# Covering a mixed strand surface on a Holliday junction endonuclease

How does a small protein hold a surface that is greasy in one place and charged in the next? The target is the Holliday junction resolvasome RuvABC endonuclease subunit from Alphaproteobacteria, an enzyme that cuts four-way DNA junctions. The site combines exposed strands, whose backbones can pair with a partner, with a tryptophan and aliphatic side chains that favor nonpolar cover, and with acidic and basic groups that need suitable partners. The binder is a 65-residue minibinder.

Structures and outcomes alike are calculated, the outcomes from interface scores; no experiment has tested them.

Target sequence: MTDTIVALDLGTKTGWAVHARGIITSGTLTMAAGRFDGGGMRFLKFRRWLDTLLAELGGEITALHFEAVRRHAGTDAAHVYGGLQAVLTSWCEEKQVPYSGVGVGVWKRHVVGKGNASKDDVKHELRRRGHDPADDNEADAIAIALWATETAGGVG

Starting binder sequence: EANLARATPANDDVEFLDEVDVELPDDPDATYRARVFRDKDGEILLVLLREEGGNSFFEIFEVKQ

Co-folded model of the target and the binder:
């Protein structure tokens, strides 16, 4: 049994990264609702994406980690994060996928060496390690995946 | 393309070997790319990256020798 670790940076644009077989695969997920969609459609799209991801991974995820966020730029961002977290955690319970939130300082301290690292510090370190995230959301997800696979706190 | 997923070695035990564009006859409008790796045991891994509907997807295959 090989470990498969999923890392998510939840938001309107959600960064994702998967560590499997010594390879990190990553990207950004956009869950924009269409002009005529109801407000719940982004959450259905997210749940469908999770189902697809699980299937692509052969039906097994060893652990899923997401960034635990306590402060947001505004009320809309807080509502999007809370809704996505609710969908995610309920989906994990349904699929019996172990999950946890990780504080931003925890994964930054591991990956960069300091818990208050800037966005540029994170991207610089990831590029030094051979990764090339397209944006900050993907970058944070890759960093969470590296933390999860390189520390005892992220596995199991 | 900008929405295509990326795949890179997580550590020095895995080596990136090659990247190729993939044409799948059943869906000529989809964007596909394969990245090829060798793991620490010498096994060849192929990661198929695709973009569909503005979102990124991937699959990992082990190439049996």
């Amino acid at each position: 049994m090989t470990d498969t670790i999923v890392a998510l940076d939840l938001g309107t644009k959600t960064g994702w990264a998967v560590h499997a077989r010594g390879i990190i695969t990553s990207g950004t997920l956009t869950m924009a609702a269409g002009r005529f969609d109801g407000g719940g459609m982004r959450f259905l799209k997210f749940r469908r994406w999770l189902d697809t991801l699980l299937a692509e991974l052969g039906g097994e995820i060893t652990a899923l980690h997401f960034e635990a966020v306590r402060r947001h730029a505004g009320t809309d961002a807080a509502h999007v994060y809370g809704g996505l977290q609710a969908v995610l955690t309920s989906w994990c319970e349904e699929k019996q996928v172990p999950y946890s939130g990780v504080g931003v300082g925890v994964w930054k301290r591991h990956v960069v060496g300091k818990g208050n690292a800037s966005k540029d510090d994170v991207k610089h370190e990831l590029r030094r390690r051979g990764h090339d995230p397209a944006d900050d959301n993907e970058a944070d997800a890759i960093a969470i995946a590296l933390w999860a696979t390189e520390t005892a706190g992220g596995v199991g | 393309e900008a929405n295509l997923a990326r795949a890179t070695p997580a550590n020095d035990d895995v080596e990136f070997l090659d990247e190729v564009d993939v044409e799948l006859p059943d869906d000529p409008d989809a964007t596909y790319r394969a990245r090829v790796f060798r793991d620490k045991d010498g096994e060849i891994l192929l990661v198929l990256l695709r973009e569909e509907g503005g979102n990124s997807f991937f699959e990992i295959f082990e190439v049996k020798q």

In the starting model, the binder's first strand pairs backbone to backbone with the target's I24 and S26, through T8 and R6. R6 also forms a salt bridge with the target's E138. Further along the binder, F58 covers W16, V18, T25, L53 and L57, while L45 and V47 lie over I23. Each step below is compared with the running best, which at first is this starting design.

## A to S at position 7, F to L at position 58

Binder A7, on the first strand, only grazes I23, I24 and T25. F58, on the last strand, covers W16, V18, T25, L53 and L57. What happens when A7 becomes serine and F58 becomes leucine?

Predicted binding is weaker, so the running best stays as it is. S7 now rests on T25, but L58 keeps only T25 of the five residues the ring covered. Leucine is smaller than phenylalanine and has no aromatic ring, which probably leaves this nonpolar patch less well filled.

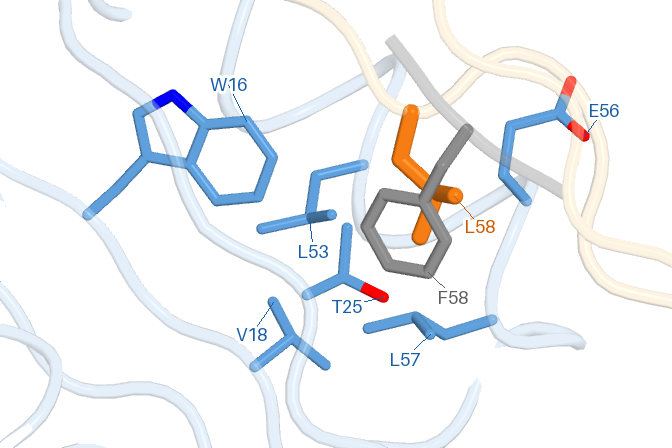
F to L at position 58 near the target's W16, V18, T25, L53, E56 and L57, with the old side chain gray, the new one orange and the target's residues blue. Throughout, dashed lines are the polar contacts of just the one model drawn; the text follows the consensus of the predictions, so the two can differ.

## L to Y at position 45, E to S at position 59

L45 lies against the target's R21 and I23. E59 just brushes E56, a residue of the same charge. Suppose L45 becomes tyrosine and E59 becomes serine: does the interface gain or lose?

The double change outperforms its parent in silico and becomes the running best. Y45 hydrogen-bonds to R21 and stacks against it, giving up I23, and S59 hydrogen-bonds to E56. The salt bridge from binder E62 to R21 disappears. Removing one of two facing negative charges plausibly helps, though the two changes can't be credited separately.

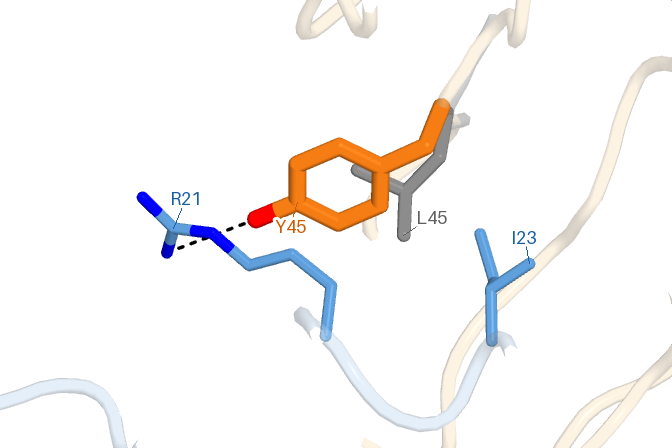
L to Y at position 45, beside the target's R21 and I23.

## P to Y at position 9, I to L at position 60

P9 touches G22 and H131 only lightly, and I60 makes a backbone hydrogen bond to E56. Would a large aromatic at 9, together with leucine at 60, serve the binder better?

In silico this pair underperforms by a wide margin, and the running best is kept. Y9 adds no more than a glancing touch on R129. L60 skims A20, R21, I23 and E56 without the earlier hydrogen bond, and F57 loses L53. The large ring at 9 may simply find too little to rest against.

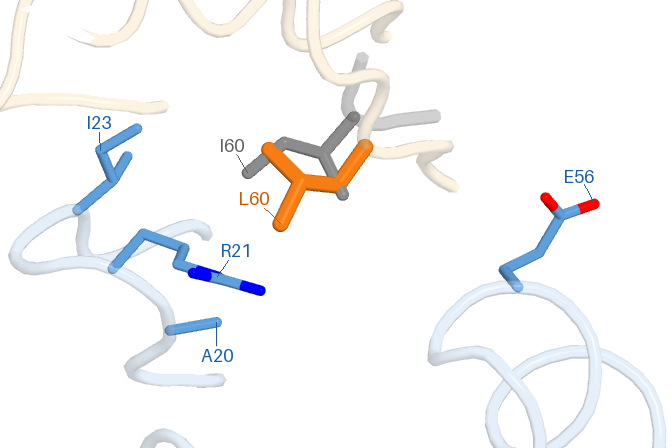
I to L at position 60, near the target's A20, R21, I23 and E56.

## A to P at position 5, S to T at position 56

A5 sits against W16, and the side chain of S56 hydrogen-bonds to the backbone of T28. What do proline at 5 and threonine at 56 do to this corner?

Predicted binding is stronger, and both changes carry forward in the new running best. P5 stays on W16. T56 keeps its bond to T28, adds contact and a hydrogen bond with W16, and gains a backbone hydrogen bond to W49. Elsewhere, the salt bridge between binder R50 and E56 is lost. Threonine keeps serine's hydroxyl and adds a methyl group, a likely benefit beside tryptophan, but proline's share is unknown.

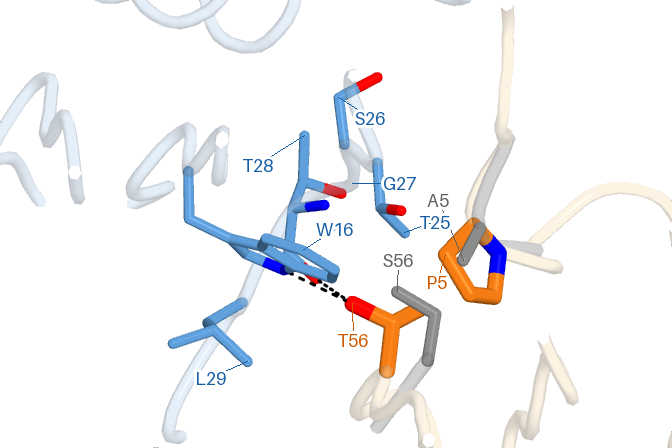
S to T at position 56 and A to P at position 5, near the target's W16, T25, S26, G27, T28 and L29.

## R to F at position 6, F to W at position 58

R6 pairs with S26 through its backbone, while its side chain reaches the backbone of D132, rests on A134 and forms the salt bridge with E138. F58 still covers its five nonpolar and threonine partners. Can phenylalanine replace the arginine while tryptophan replaces the phenylalanine?

The modelled result is much weaker binding, so neither change is kept. No reliable arrangement of the two proteins emerges, and new contacts can't be read. One probable factor is charge: phenylalanine cannot form a salt bridge with E138. The effect of the larger ring at 58 remains unseparated.

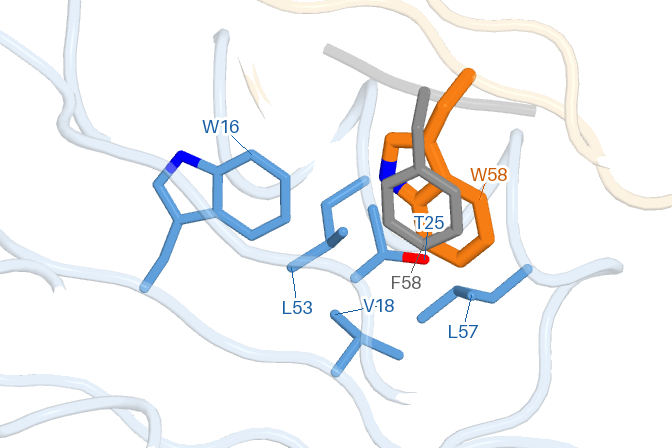
F to W at position 58, near the target's W16, V18, T25, L53 and L57.

## Y to F at position 45, L to N at position 49

In the running best Y45 lies on R21, and L49 slightly touches T25. How does the design respond if Y45 loses its hydroxyl as phenylalanine and L49 becomes the polar asparagine?

It falls far behind the running best, which remains in place. Locally the new contacts look richer: F45 reaches I23 as well as R21, and N49 hydrogen-bonds to T25 and to the backbone of S26. But R6 loses its backbone pairing with S26, and P5 comes away from W16. Those losses on the binder's first strand and the loop before it may outweigh the local gains.

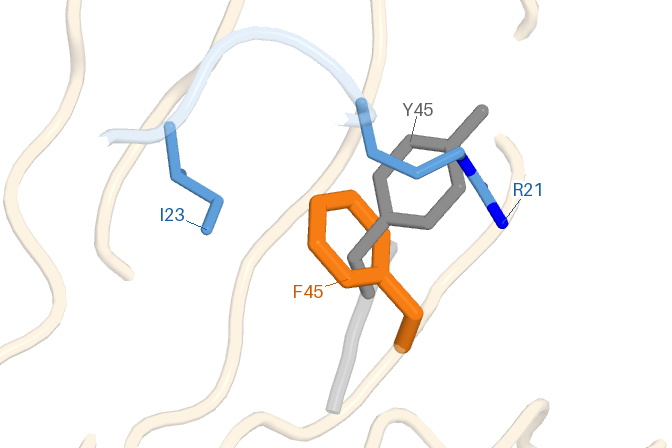
Y to F at position 45, beside the target's R21 and I23.

## L to F at position 49, F to L at position 57

L49 has only a slight touch on T25; F57 rests on W49 and T52. If the aromatic ring is removed from 57 and one is placed at 49, is the exchange even?

Predicted binding is much weaker, and the running best is unchanged. F49 does settle on T25, but L57 keeps T52 and loses W49. T56 also loses both its hydrogen bond to W16 and its packing there. The bulk of the ring at 49 may disturb its surroundings, though the paired change prevents a firm assignment.

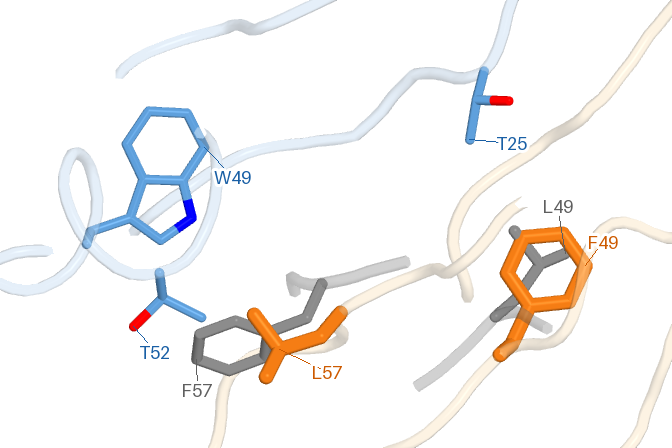
F to L at position 57 and L to F at position 49, near the target's T25, W49 and T52.

## L to I at position 49, F to M at position 58

L49 again starts with its slight touch on T25, and F58 with its full set: W16, V18, T25, L53 and L57. Are isoleucine at 49 and the flexible methionine at 58 adequate substitutes?

The pair underperforms in silico and is not carried forward. Surprisingly, M58 still reaches all five residues, and I49 packs against T25. The losses lie elsewhere: P5 leaves W16, and R6 loses D132 and A134. The contacts at 58 therefore don't explain the result; the weakened hold near the binder's start might.

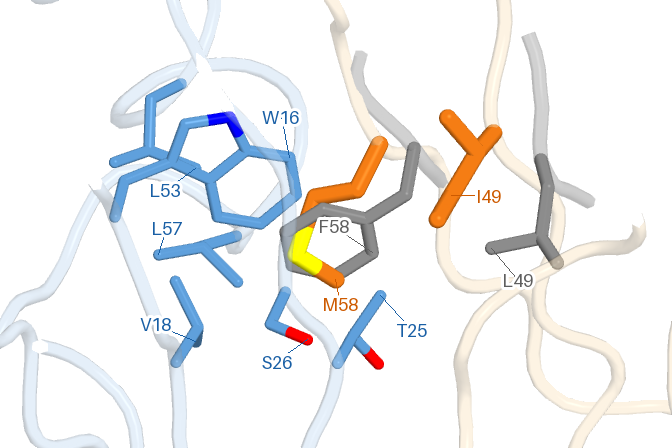
F to M at position 58 and L to I at position 49, near the target's W16, V18, T25, S26, L53 and L57.

## V to W at position 47, G to T at position 54

V47 lies over I23, and G54 lightly touches T28 and T30. Does the much larger tryptophan at 47, with threonine at 54, make a better cover?

Binding is predicted to be weaker, leaving the running best as before. W47 spreads across R21, I23 and T25 and hydrogen-bonds to T25, while T54 merely skims L29. Meanwhile A7 loses T25, T8 loses its hydrogen bond to H131, and A10 loses G22. A side chain this large may gain its own contacts by pushing neighbors out of place.

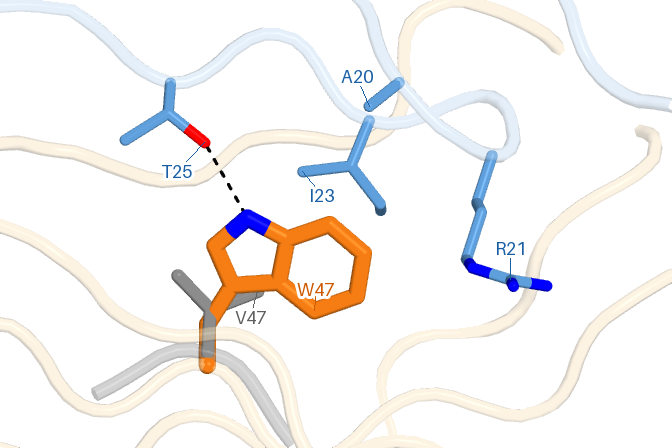
V to W at position 47, near the target's A20, R21, I23 and T25.

## P to F at position 9, F to H at position 58

P9 makes light contact with G22 and H131, and F58 covers the W16 patch. What follows when 9 takes an aromatic ring and 58 takes the more polar histidine?

The design does far worse in the predictions, and the running best holds. The model gives no dependable placement, so there are no new contacts to interpret. Histidine is more polar than phenylalanine and probably suits a largely nonpolar patch less well, but the change at 9 could also contribute.

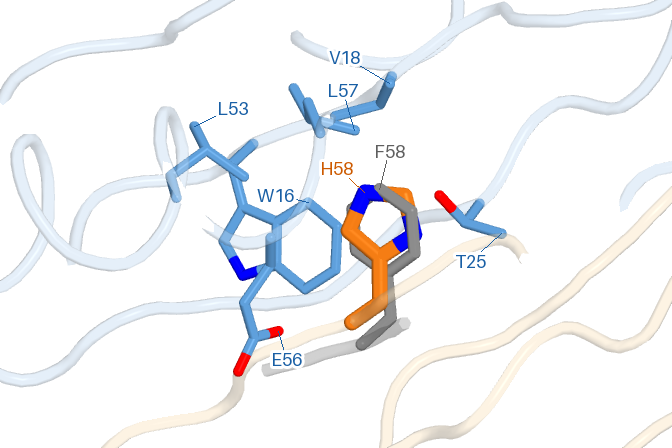
F to H at position 58, near the target's W16, V18, T25, L53, E56 and L57.

## F to T at position 57

F57 rests on W49 and T52. This step changes it alone, to threonine, which is smaller and more polar. Is the ring worth keeping?

The threonine version outperforms the running best in silico and replaces it. T57 makes only light contact with W16, W49 and T52, and binder N55 no longer packs on L29. In return, G54 now pairs backbone to backbone with T30. The smaller side chain may let the nearby backbone come closer, and here the gain belongs to a single change.

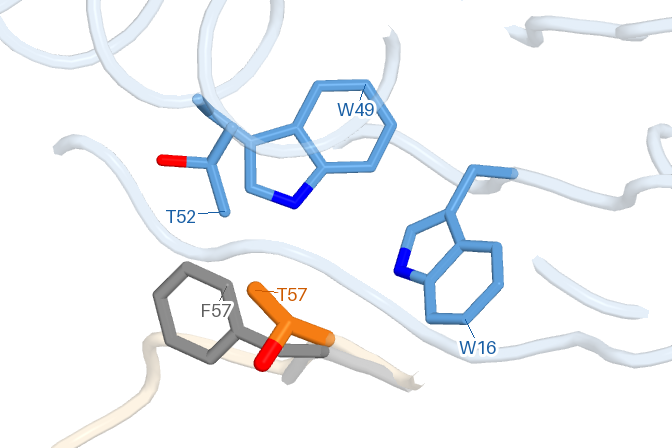
F to T at position 57, near the target's W16, W49 and T52.

## L to I at position 24

L24 lies in a binder loop with no lasting contact to the target. Can exchanging it for isoleucine, a side chain of the same size, matter?

Predicted binding is essentially unchanged, and the running best keeps its leucine. I24 doesn't meet the target either, which fits the flat result.

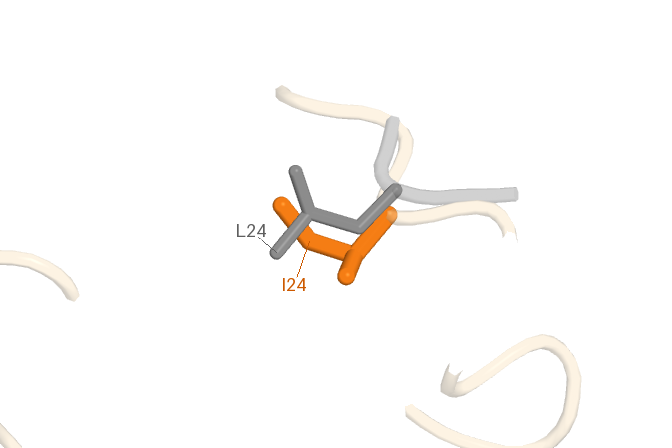
L to I at position 24, with no target residue close enough to be drawn.

## I to L at position 60

I60 now packs against R21. Leucine at this position appeared earlier alongside tyrosine at 9; what does it do alone?

The two versions are level in silico, so isoleucine stays. L60 also packs against R21, and the side chains are alike in size and polarity. This casts suspicion on tyrosine at 9 for the earlier large loss, although the surrounding design has changed since then.

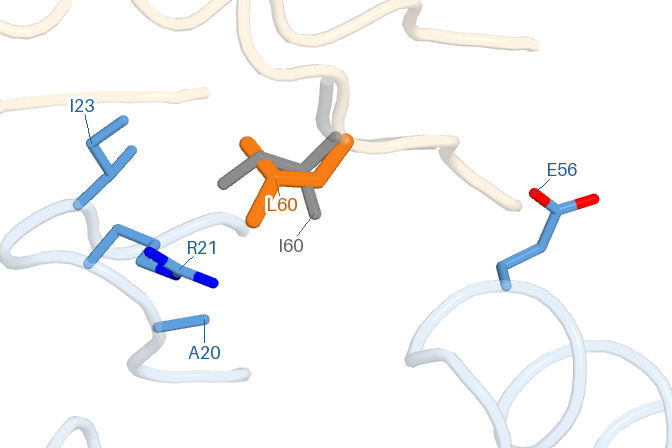
I to L at position 60, near the target's A20, R21, I23 and E56.

## V to L at position 36

V36 sits on the binder's third strand without steady target contact. Does a slightly larger aliphatic side chain alter the prediction?

There is no meaningful difference, and valine remains. L36 gains no contact with the target, so little change at the interface is expected.

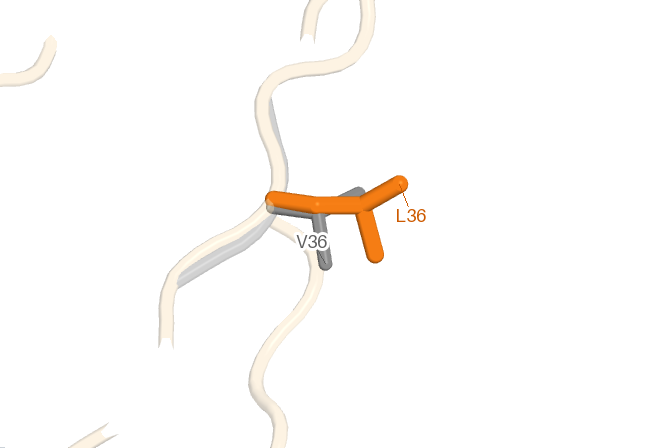
V to L at position 36, with no target residue close enough to be drawn.

## N to I at position 55

N55 makes slight contact with L29 and W49. Is a nonpolar isoleucine a better neighbor for them?

Predicted binding stays about where it was, and asparagine is retained. I55 touches L29, T30, M31 and W49, all lightly. Such glancing contacts probably contribute little.

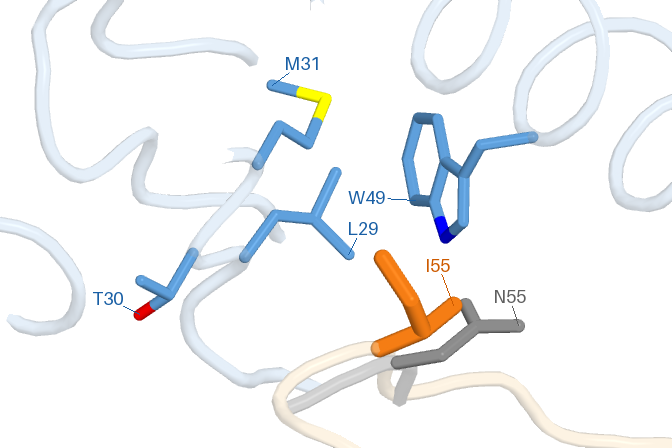
N to I at position 55, near the target's L29, T30, M31 and W49.

## G to D at position 53, N to I at position 55

G53 has no steady target contact, and N55 has its light touch on L29 and W49. What if aspartate at 53 joins isoleucine at 55?

The pair matches the running best without surpassing it, so neither change is adopted. D53 still meets nothing on the target, and I55 only skims L29, T30 and W49. The added charge probably has no close partner to help or hinder it.

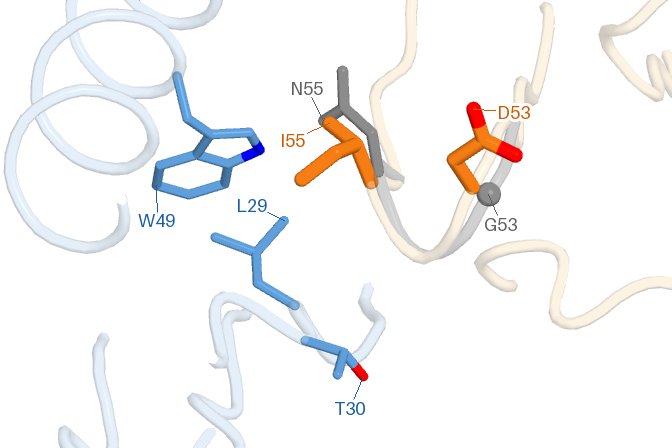
N to I at position 55 and G to D at position 53, near the target's L29, T30 and W49.

## The overall best design

The overall best is the design with threonine at 57. It differs from the start by A to P at position 5, L to Y at 45, S to T at 56, F to T at 57 and E to S at 59, and its predicted binding is far stronger.

Final binder sequence: EANLPRATPANDDVEFLDEVDVELPDDPDATYRARVFRDKDGEIYLVLLREEGGNTTFSIFEVKQ

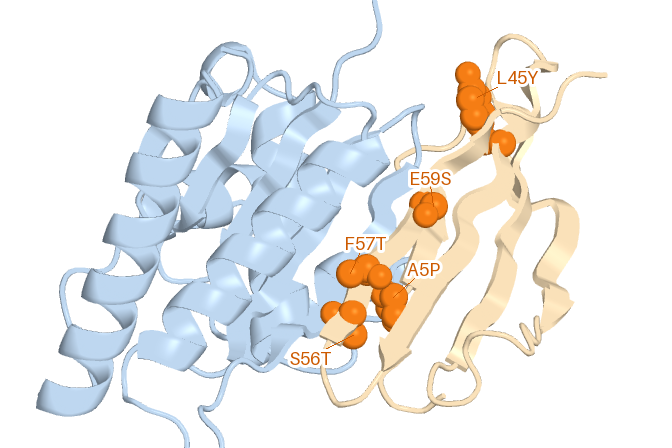
The whole final complex, with the target pale blue, the binder pale orange, and the side chains that differ from the start as orange spheres.

## What this target wants from a binder

The predictions favor a first strand that pairs with the target's S26 and I24 through R6 and T8. At 6, a positive side chain suits E138; the one replacement tested, phenylalanine, came with another change and fared much worse.

At 58, they favor phenylalanine over the W16, V18, T25, L53 and L57 patch. Leucine, tryptophan, methionine and histidine all accompany weaker predictions, but always with a second change, and methionine keeps the same contacts. Beside it, threonine at 56 offers both a methyl group and a hydroxyl to W16, while small, polar threonine at 57 is favored over phenylalanine on its own evidence.

Tyrosine at 45 suits R21, and uncharged serine at 59 suits E56 better than a second acid would, though these two arrived together. Modest valine at 47 covers I23.

The predictions advise caution with large aromatics at 9 and 47, and with replacing leucine at 49, though none of those changes was tested alone. Positions 24, 36, 55 and 60 tolerate the single swaps tried, so they offer freedom more than affinity.